Mutating a minibinder against Brachyspira translin

The target was translin from Brachyspira, possibly just one domain of the protein. Its binding site was a helical surface rich in tyrosines and flanked by lysines.

Target sequence: MAKISEAAKADCTRMQNKYKNLLAGIESKLVKVEKDLLTLEDSFEIAAKKIEAAVLYIQASSYIATTCYIAIEFIDVRSDNQLNDGRRYINKAIMLLEEVFGNHTDDSLSLNEEIHEYFKGKLSDEWKYKFICSFGYVIDYFKYCYGENSKWLQNFVEIEARFATIGKNMIDFKTYIKELSPELEGYKFRVKMMELVKKLLASAAEQYRTKYELQDKRLDDMKMALNIIASLRRIHVYLNENEESEEKKKMYDLWKKKLDADIKKMK

Starting binder, 81 residues: MEETTVGREIQQEFYEIIEENVEEFADLDDEDAIEELLELLLDALVEILGDEDRARIFLKSNRGKIEKAILAFLEAYREEQ

Folding the sequences together gives this model.
């Protein structure tokens, strides 16, 4: 709703001040956490502190998004500058989580076994699932705030692919099958997390394919789509999901054929 | 705007909460049952998002869909009794 009245502007500012104050508090905590990181020597304690920092960066970005959302809804004003600041915090969170869980896309599913052993009993399956939902919602919130026609939306193809890959790397593939029993603690959330990650990877691959075909024809974008589909297929193979695995193989082959044909036309 | 993967995931959580709890509120009239189930959804969403105000904004933006779903689950439960 576009509101031009001075009363609407005053109400907007009053509601925004709560989140600006919360943001300042989070930024103060981040200064302390970043300082603590400089003093830690144990690699696992560093990893734990990086997760703490990533959570705070996501919280900071969410307060920025809420401030922008209030302006949109109350006075129909958008601020790319504020949203870009929030996107910088999203990128910091992504970088920190990649340093902890790895950024491997189409590698062995068990590359980060030691980090998962350390976090066993420290990061619950419920926490992991809810964290991915919360972070994903913050990303969606930013895309809404930028608006459908924003030039900044193209940055979210990469952000969402890295987000999906982080979600995959937060799954403990060494133990997932062994612990796939309804009686075991966390079962519900482990299953929900696995199903969500598969959907996130599929969406990310499709976003890269669409970007390649409809927007930029950058070879790296289609190569990334192929890498993500291969990663998703590896998960289907791991889970003995034969029909889904074959479907992803067909998608891979079709997209690869398109890429090869486009390369030939460019020459 | 298209629904997102995470948005659909949160919506599915809501349907599960509604389905699991309609029996408790089926004796109330529809308005009261809606308000009780909305409070449970708010609690769940606050737990996911970590912020009550964002949770309330989400529920406000989706109120019509959620109320329709609650009424559908209430009607289905009452007919099975």

All structures and binding effects described here came from computational prediction, and none was measured in a laboratory.

The binder's first helix lay along target Tyr129, Tyr137 and Leu200, the end of its second met target Lys130 and Ser134, and its third faced target Tyr19, Tyr69 and Tyr141. Each binder variant was built from, and compared with, the best design so far, called the baseline.

E9A raised predicted affinity and became the baseline. In the first helix, Glu9 had hydrogen-bonded to target Tyr129 and rested against Leu196, whereas alanine only grazed them. Binder Glu13 now settled against target Lys192, so the shorter side chain may have helped its neighbor fit.

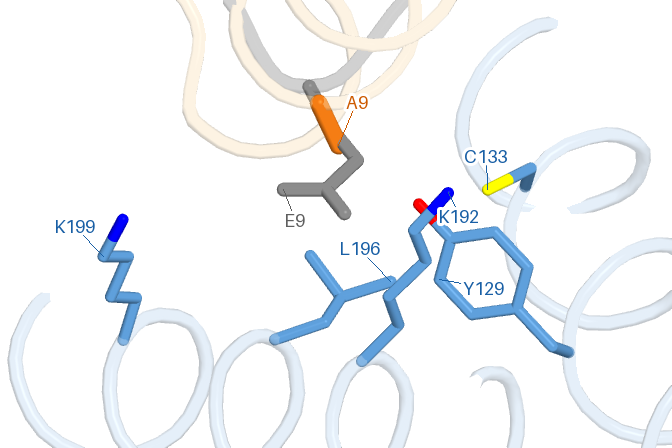
E9A is shown near target Tyr129, Lys192 and Leu196, with the old side chain gray, the new one orange and target residues blue. These views use one predicted model apiece and draw its polar contacts as dashes; only those that persist from model to model count as bonds in the text.

D53Y+R54Q was favored by the calculation and carried forward. In the third helix, Asp53 had formed a salt bridge with target Lys18 and a hydrogen bond with Tyr19. Tyrosine instead spread across target Met15, Tyr19, Thr66, Tyr69 and Ile70, a largely nonpolar patch suited to a ring. Where Arg54 had leaned on target Ser62, glutamine hydrogen-bonded to Ser62 and Thr66 and lay against Tyr137 and Tyr141. Either mutation could have supplied the gain.

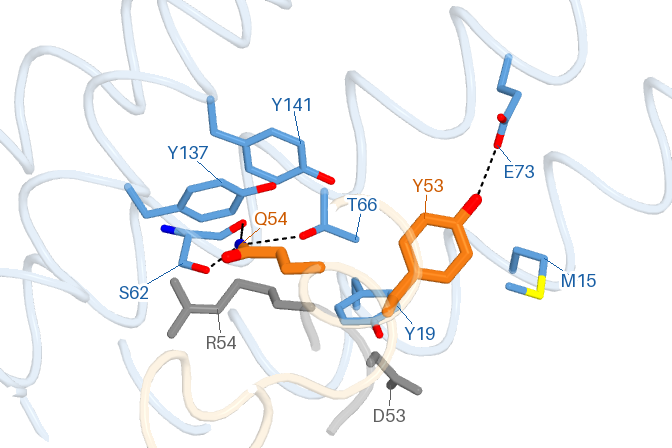
D53Y+R54Q is shown with target Met15, Tyr19, Ser62, Thr66, Tyr137 and Tyr141.

E2K+T5L left predicted affinity about level, and the baseline stayed. Binder position 2, in the opening loop, had no consistent partner with either charge. Leu5 met the same target residues as threonine had, Lys199 and Leu200, so its extra hydrocarbon apparently added little.

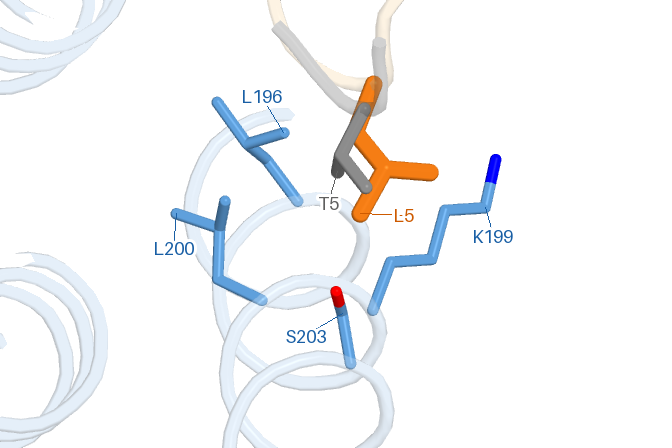
T5L is shown beside target Leu196, Lys199, Leu200 and Ser203.

The T5D+I10F variant was expected to be a weaker binder and was dropped. In the first helix, Asp5 left target Lys199 and Leu200 for Ser203 and came near Glu160, where like charges could repel. Phe10 kept isoleucine's contact with target Tyr137 and added Cys133, but binder Met1 and Thr4 lost hold of target Tyr144 and Asp140, respectively. The charge, the bulkier ring or both may have unsettled this end of the binder.

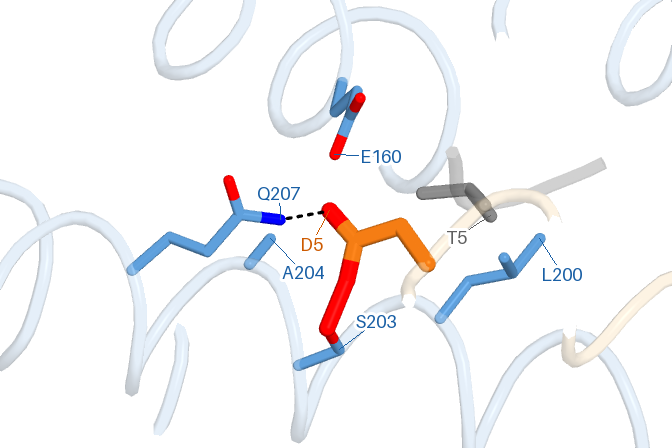
T5D is shown near target Glu160, Leu200 and Ser203, with the old binder laid onto the new pose.

With Y53F+F58S, predicted affinity fell sharply, and neither mutation was kept. Phe53 retained most of tyrosine's partners but lost target Tyr69. Ser58 still reached target Tyr137, although binder Val6 and Gln54 no longer did. Removing the Phe58 ring may have loosened the packing around that tyrosine, though the missing hydroxyl at position 53 could also have mattered.

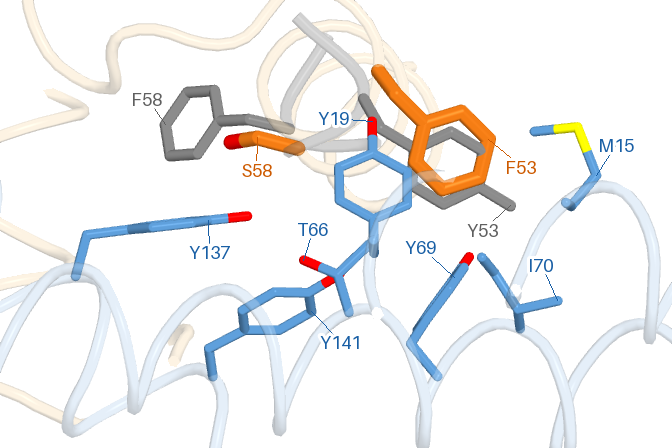
Y53F+F58S is shown among target Tyr19, Thr66, Tyr69, Ile70 and Tyr137.

E47R+L49K was predicted to be harmful and was set aside. At the end of the second helix, Glu47 had made a salt bridge with target Lys130, despite the nearby Glu126, while arginine found no lasting partner. Lys49 still lay against target Tyr137, but put a charge where leucine had offered a nonpolar surface. Both were plausible costs.

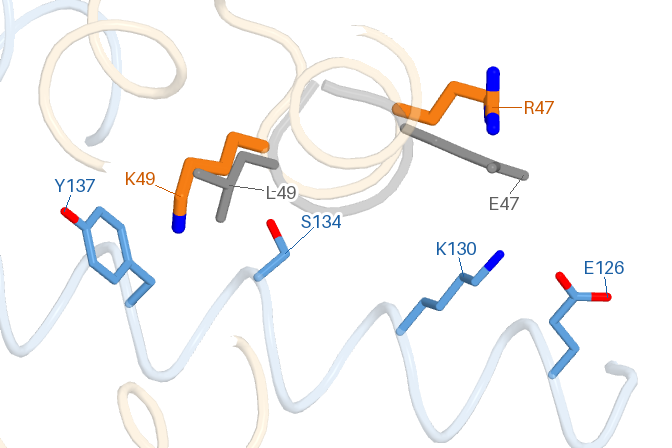
E47R+L49K is shown with target Glu126, Lys130, Ser134 and Tyr137.

Y53N+I57M was strongly disfavored by the calculation, so the baseline held. Of the target patch that tyrosine had covered, Asn53 reached only Tyr19. A helical turn away, Met57 kept isoleucine's contacts with target Tyr69 and Tyr141 and added Thr66. Binder Ile10 also lost target Tyr137, and binder Gln54 lost a hydrogen bond to target Ser62. The uncovered patch was a likely contributor.

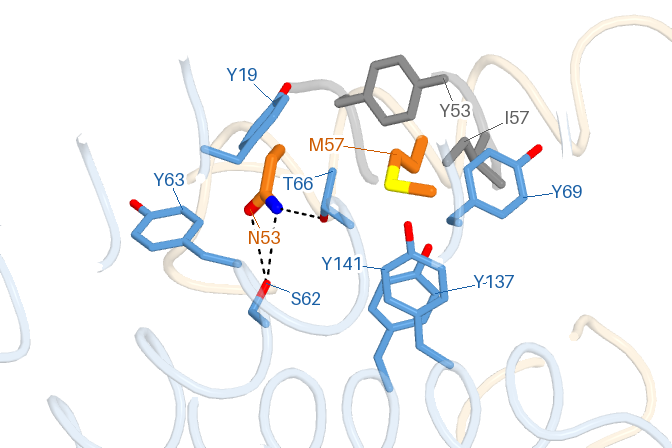
Y53N+I57M is shown against target Tyr19, Thr66, Tyr69 and Tyr141.

I48L+Y53D gave a much weaker predicted binder and was discarded. Leu48 sat more snugly than isoleucine against target Lys130, Cys133 and Ser134. Asp53 recovered its salt bridge to target Lys18 but gave up the ring's broad contact. The whole binder shifted and its opening loop lost contacts, suggesting that the new interactions were a poor substitute.

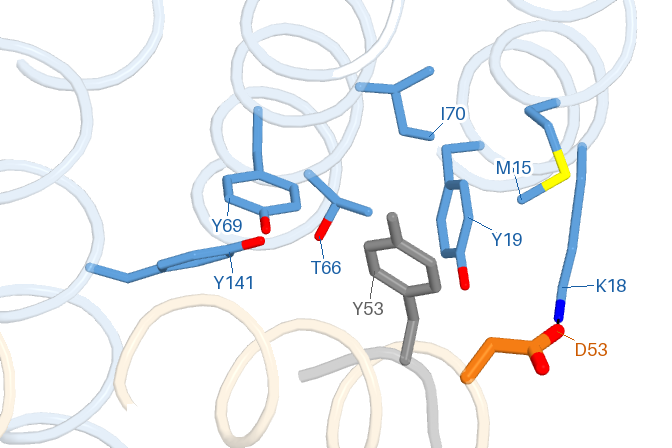
Y53D is shown with target Met15, Lys18, Tyr19, Thr66, Tyr69 and Ile70.

For E47Y+Y53H, predicted affinity dropped steeply, leaving the baseline in place. Tyr47 exchanged the salt bridge with target Lys130 for a hydrogen bond to Glu126. His53 touched target Tyr19, Tyr63 and Thr66 but no longer Met15, Tyr69 or Ile70. The smaller, more polar ring probably suited this patch less well, though its effect could not be separated from that of the lost salt bridge.

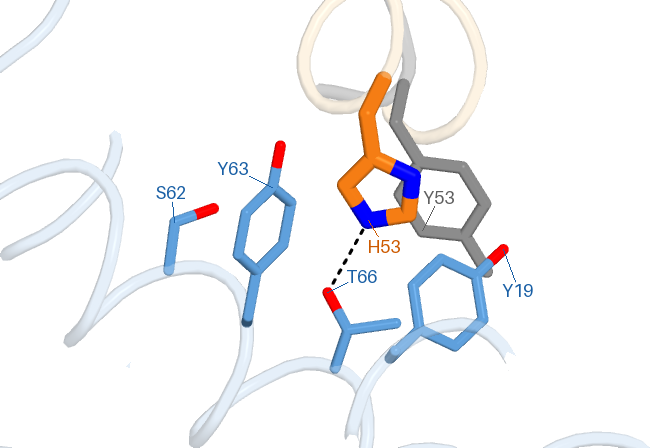
Y53H is shown near target Tyr19, Tyr63 and Thr66, with the old binder superimposed on the new pose.

V6Q+D51G was predicted to be very harmful and was not retained. Val6 had nestled against target Cys133, Gly136 and Tyr137, and Asp51, in the loop before the third helix, had hydrogen-bonded to target Tyr19. The variant could not be placed reliably on the target, so there were no new contacts to interpret. A polar amide in a nonpolar spot and a floppier loop were possible causes.

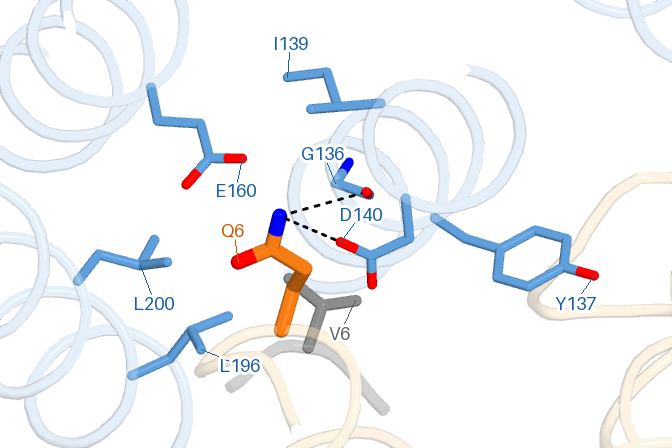
V6Q is shown with target Gly136, Tyr137, Asp140, Leu196 and Leu200.

E16D+D51S was predicted to be harmless, but offered no clear gain and was not adopted. Though shorter, Asp16 preserved the first helix's salt bridge to target Lys192. Ser51 moved the loop's hydrogen bond from target Tyr19 to Thr66. Binder Glu20 gained a salt bridge to target Lys188 while binder Gln54 lost hydrogen bonds, so gains and losses may have cancelled.

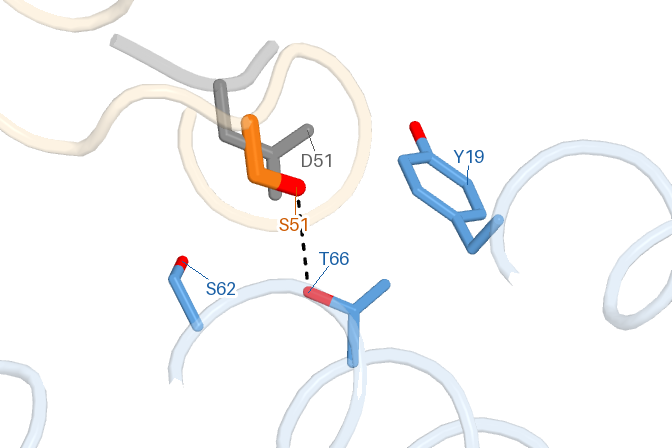
D51S is shown beside target Tyr19, Ser62 and Thr66.

V6I+D51N was expected to be a stronger binder and became the baseline. Ile6 kept valine's partners and also reached target Phe163, Leu196 and Leu200, apparently filling a hydrophobic hollow more completely. Asn51 traded the hydrogen bond with target Tyr19 for bonds to Ser62 and Thr66. Both mutations could have contributed.

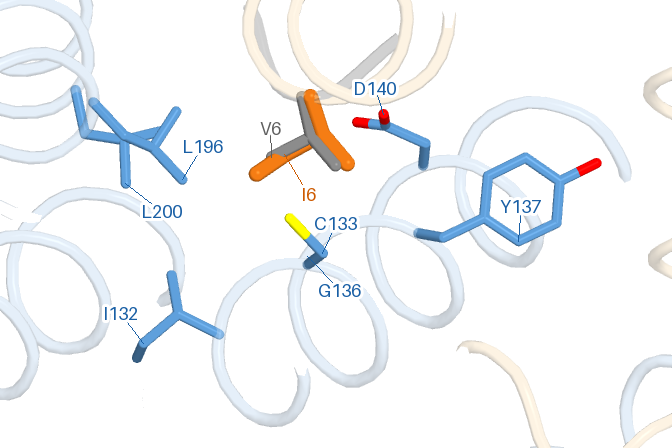
V6I is shown among target Cys133, Gly136, Tyr137, Leu196 and Leu200.

I6V+Y53E lowered predicted affinity and was not carried forward. Val6 withdrew from target Phe163, Leu196 and Leu200. Glu53 stayed against target Tyr19 and Thr66 but lost Tyr69, Ile70 and a hydrogen bond that tyrosine had made to Glu73 in this baseline. Reduced nonpolar contact at both sites offered a reasonable explanation.

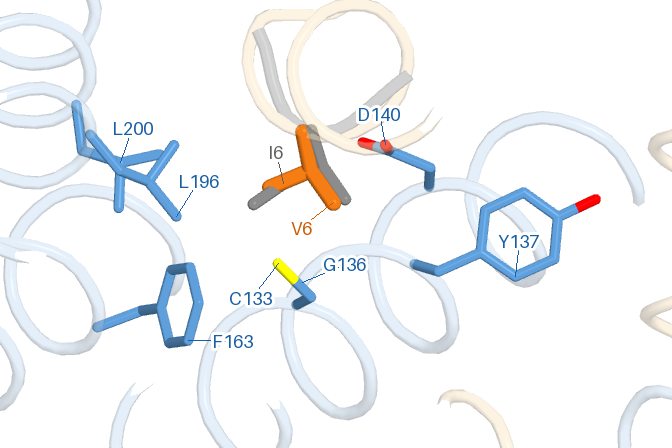
I6V is shown with target Cys133, Tyr137, Phe163, Leu196 and Leu200.

E2K alone made little difference to predicted affinity, and the baseline was unchanged. Glu2 had by now come close to the like charge of target Glu148, which lysine merely brushed. As with the earlier variant containing E2K, this loop position seemed too loosely engaged for its charge to matter.

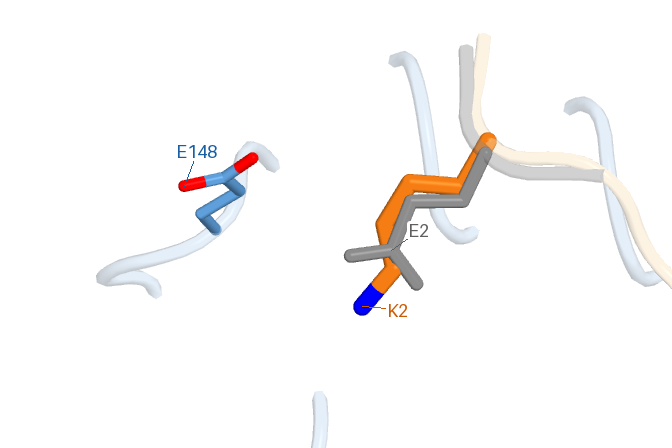
E2K is shown next to target Glu148.

With I48M+E52D, predicted affinity rose, and both mutations were kept. Met48 maintained isoleucine's contact with target Lys130 and made a backbone hydrogen bond to Ser134, against which binder Leu49 also settled. At the start of the third helix, Glu52 had only skimmed target Lys18, whereas Asp52 formed a salt bridge with it and hydrogen-bonded to Tyr19. Together these gains apparently outweighed the loss of binder Gln54's hydrogen bonds to target Ser62.

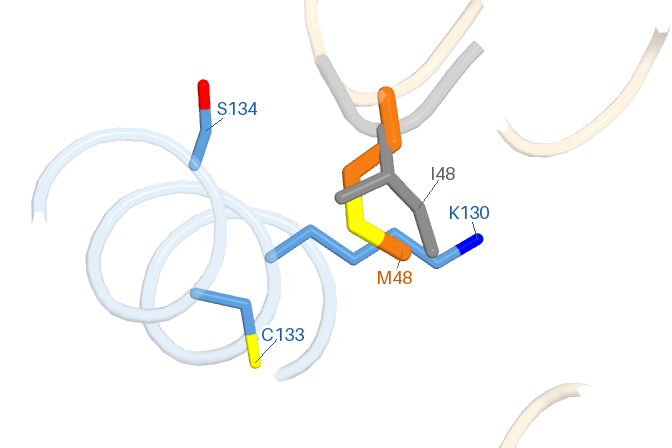
I48M is shown beside target Lys130, Cys133 and Ser134.

The best design overall carried V6I+E9A+I48M+D51N+E52D+D53Y+R54Q. It was expected to be a far stronger binder than the start, and its interface was modelled with confidence.

Final sequence: MEETTIGRAIQQEFYEIIEENVEEFADLDDEDAIEELLELLLDALVEMLGNDYQARIFLKSNRGKIEKAILAFLEAYREEQ

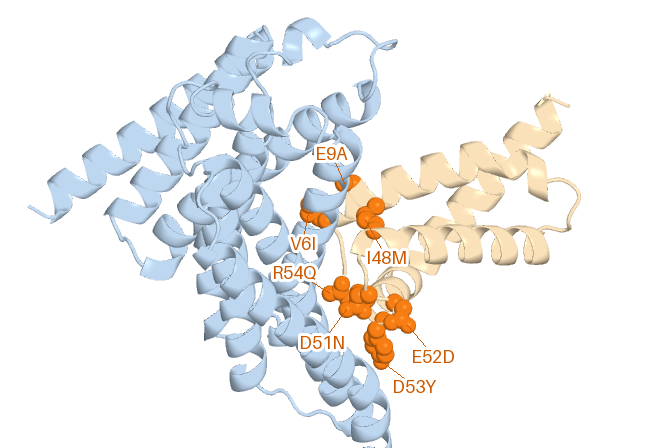
The whole final complex is shown with the target pale blue, the binder pale orange and side chains that differ from the start as orange spheres.

Taken together, the predictions favored covering two nonpolar areas of this target. One took binder Ile6, between target Cys133, Tyr137, Phe163, Leu196 and Leu200. The other took binder Tyr53, across target Tyr19, Thr66, Tyr69 and Ile70. Between them, hydrophobic binder residues Ile10, Leu49, Ile57 and Phe58, along with Gln54, gathered around target Tyr137 and Tyr141, while binder Met48 lay against target Lys130.

Around the edges, the predictions favored acids facing lysines: binder Glu13 and Glu16 at target Lys192, and binder Asp52 at target Lys18. Small polar side chains supplied hydrogen bonds, from binder Thr4 to target Asp140 and from binder Asn51 to target Ser62 and Thr66. Alanine was preferred to glutamate at binder position 9.

The disfavored variants suggested avoiding smaller or charged replacements for binder Tyr53, polar residues at positions 6 and 58, an acid at 5 alongside a bulky ring at 10, and positive charges at 47 and 49. Because most mutations came in pairs, these predicted preferences were firmer for the combinations than for any single residue.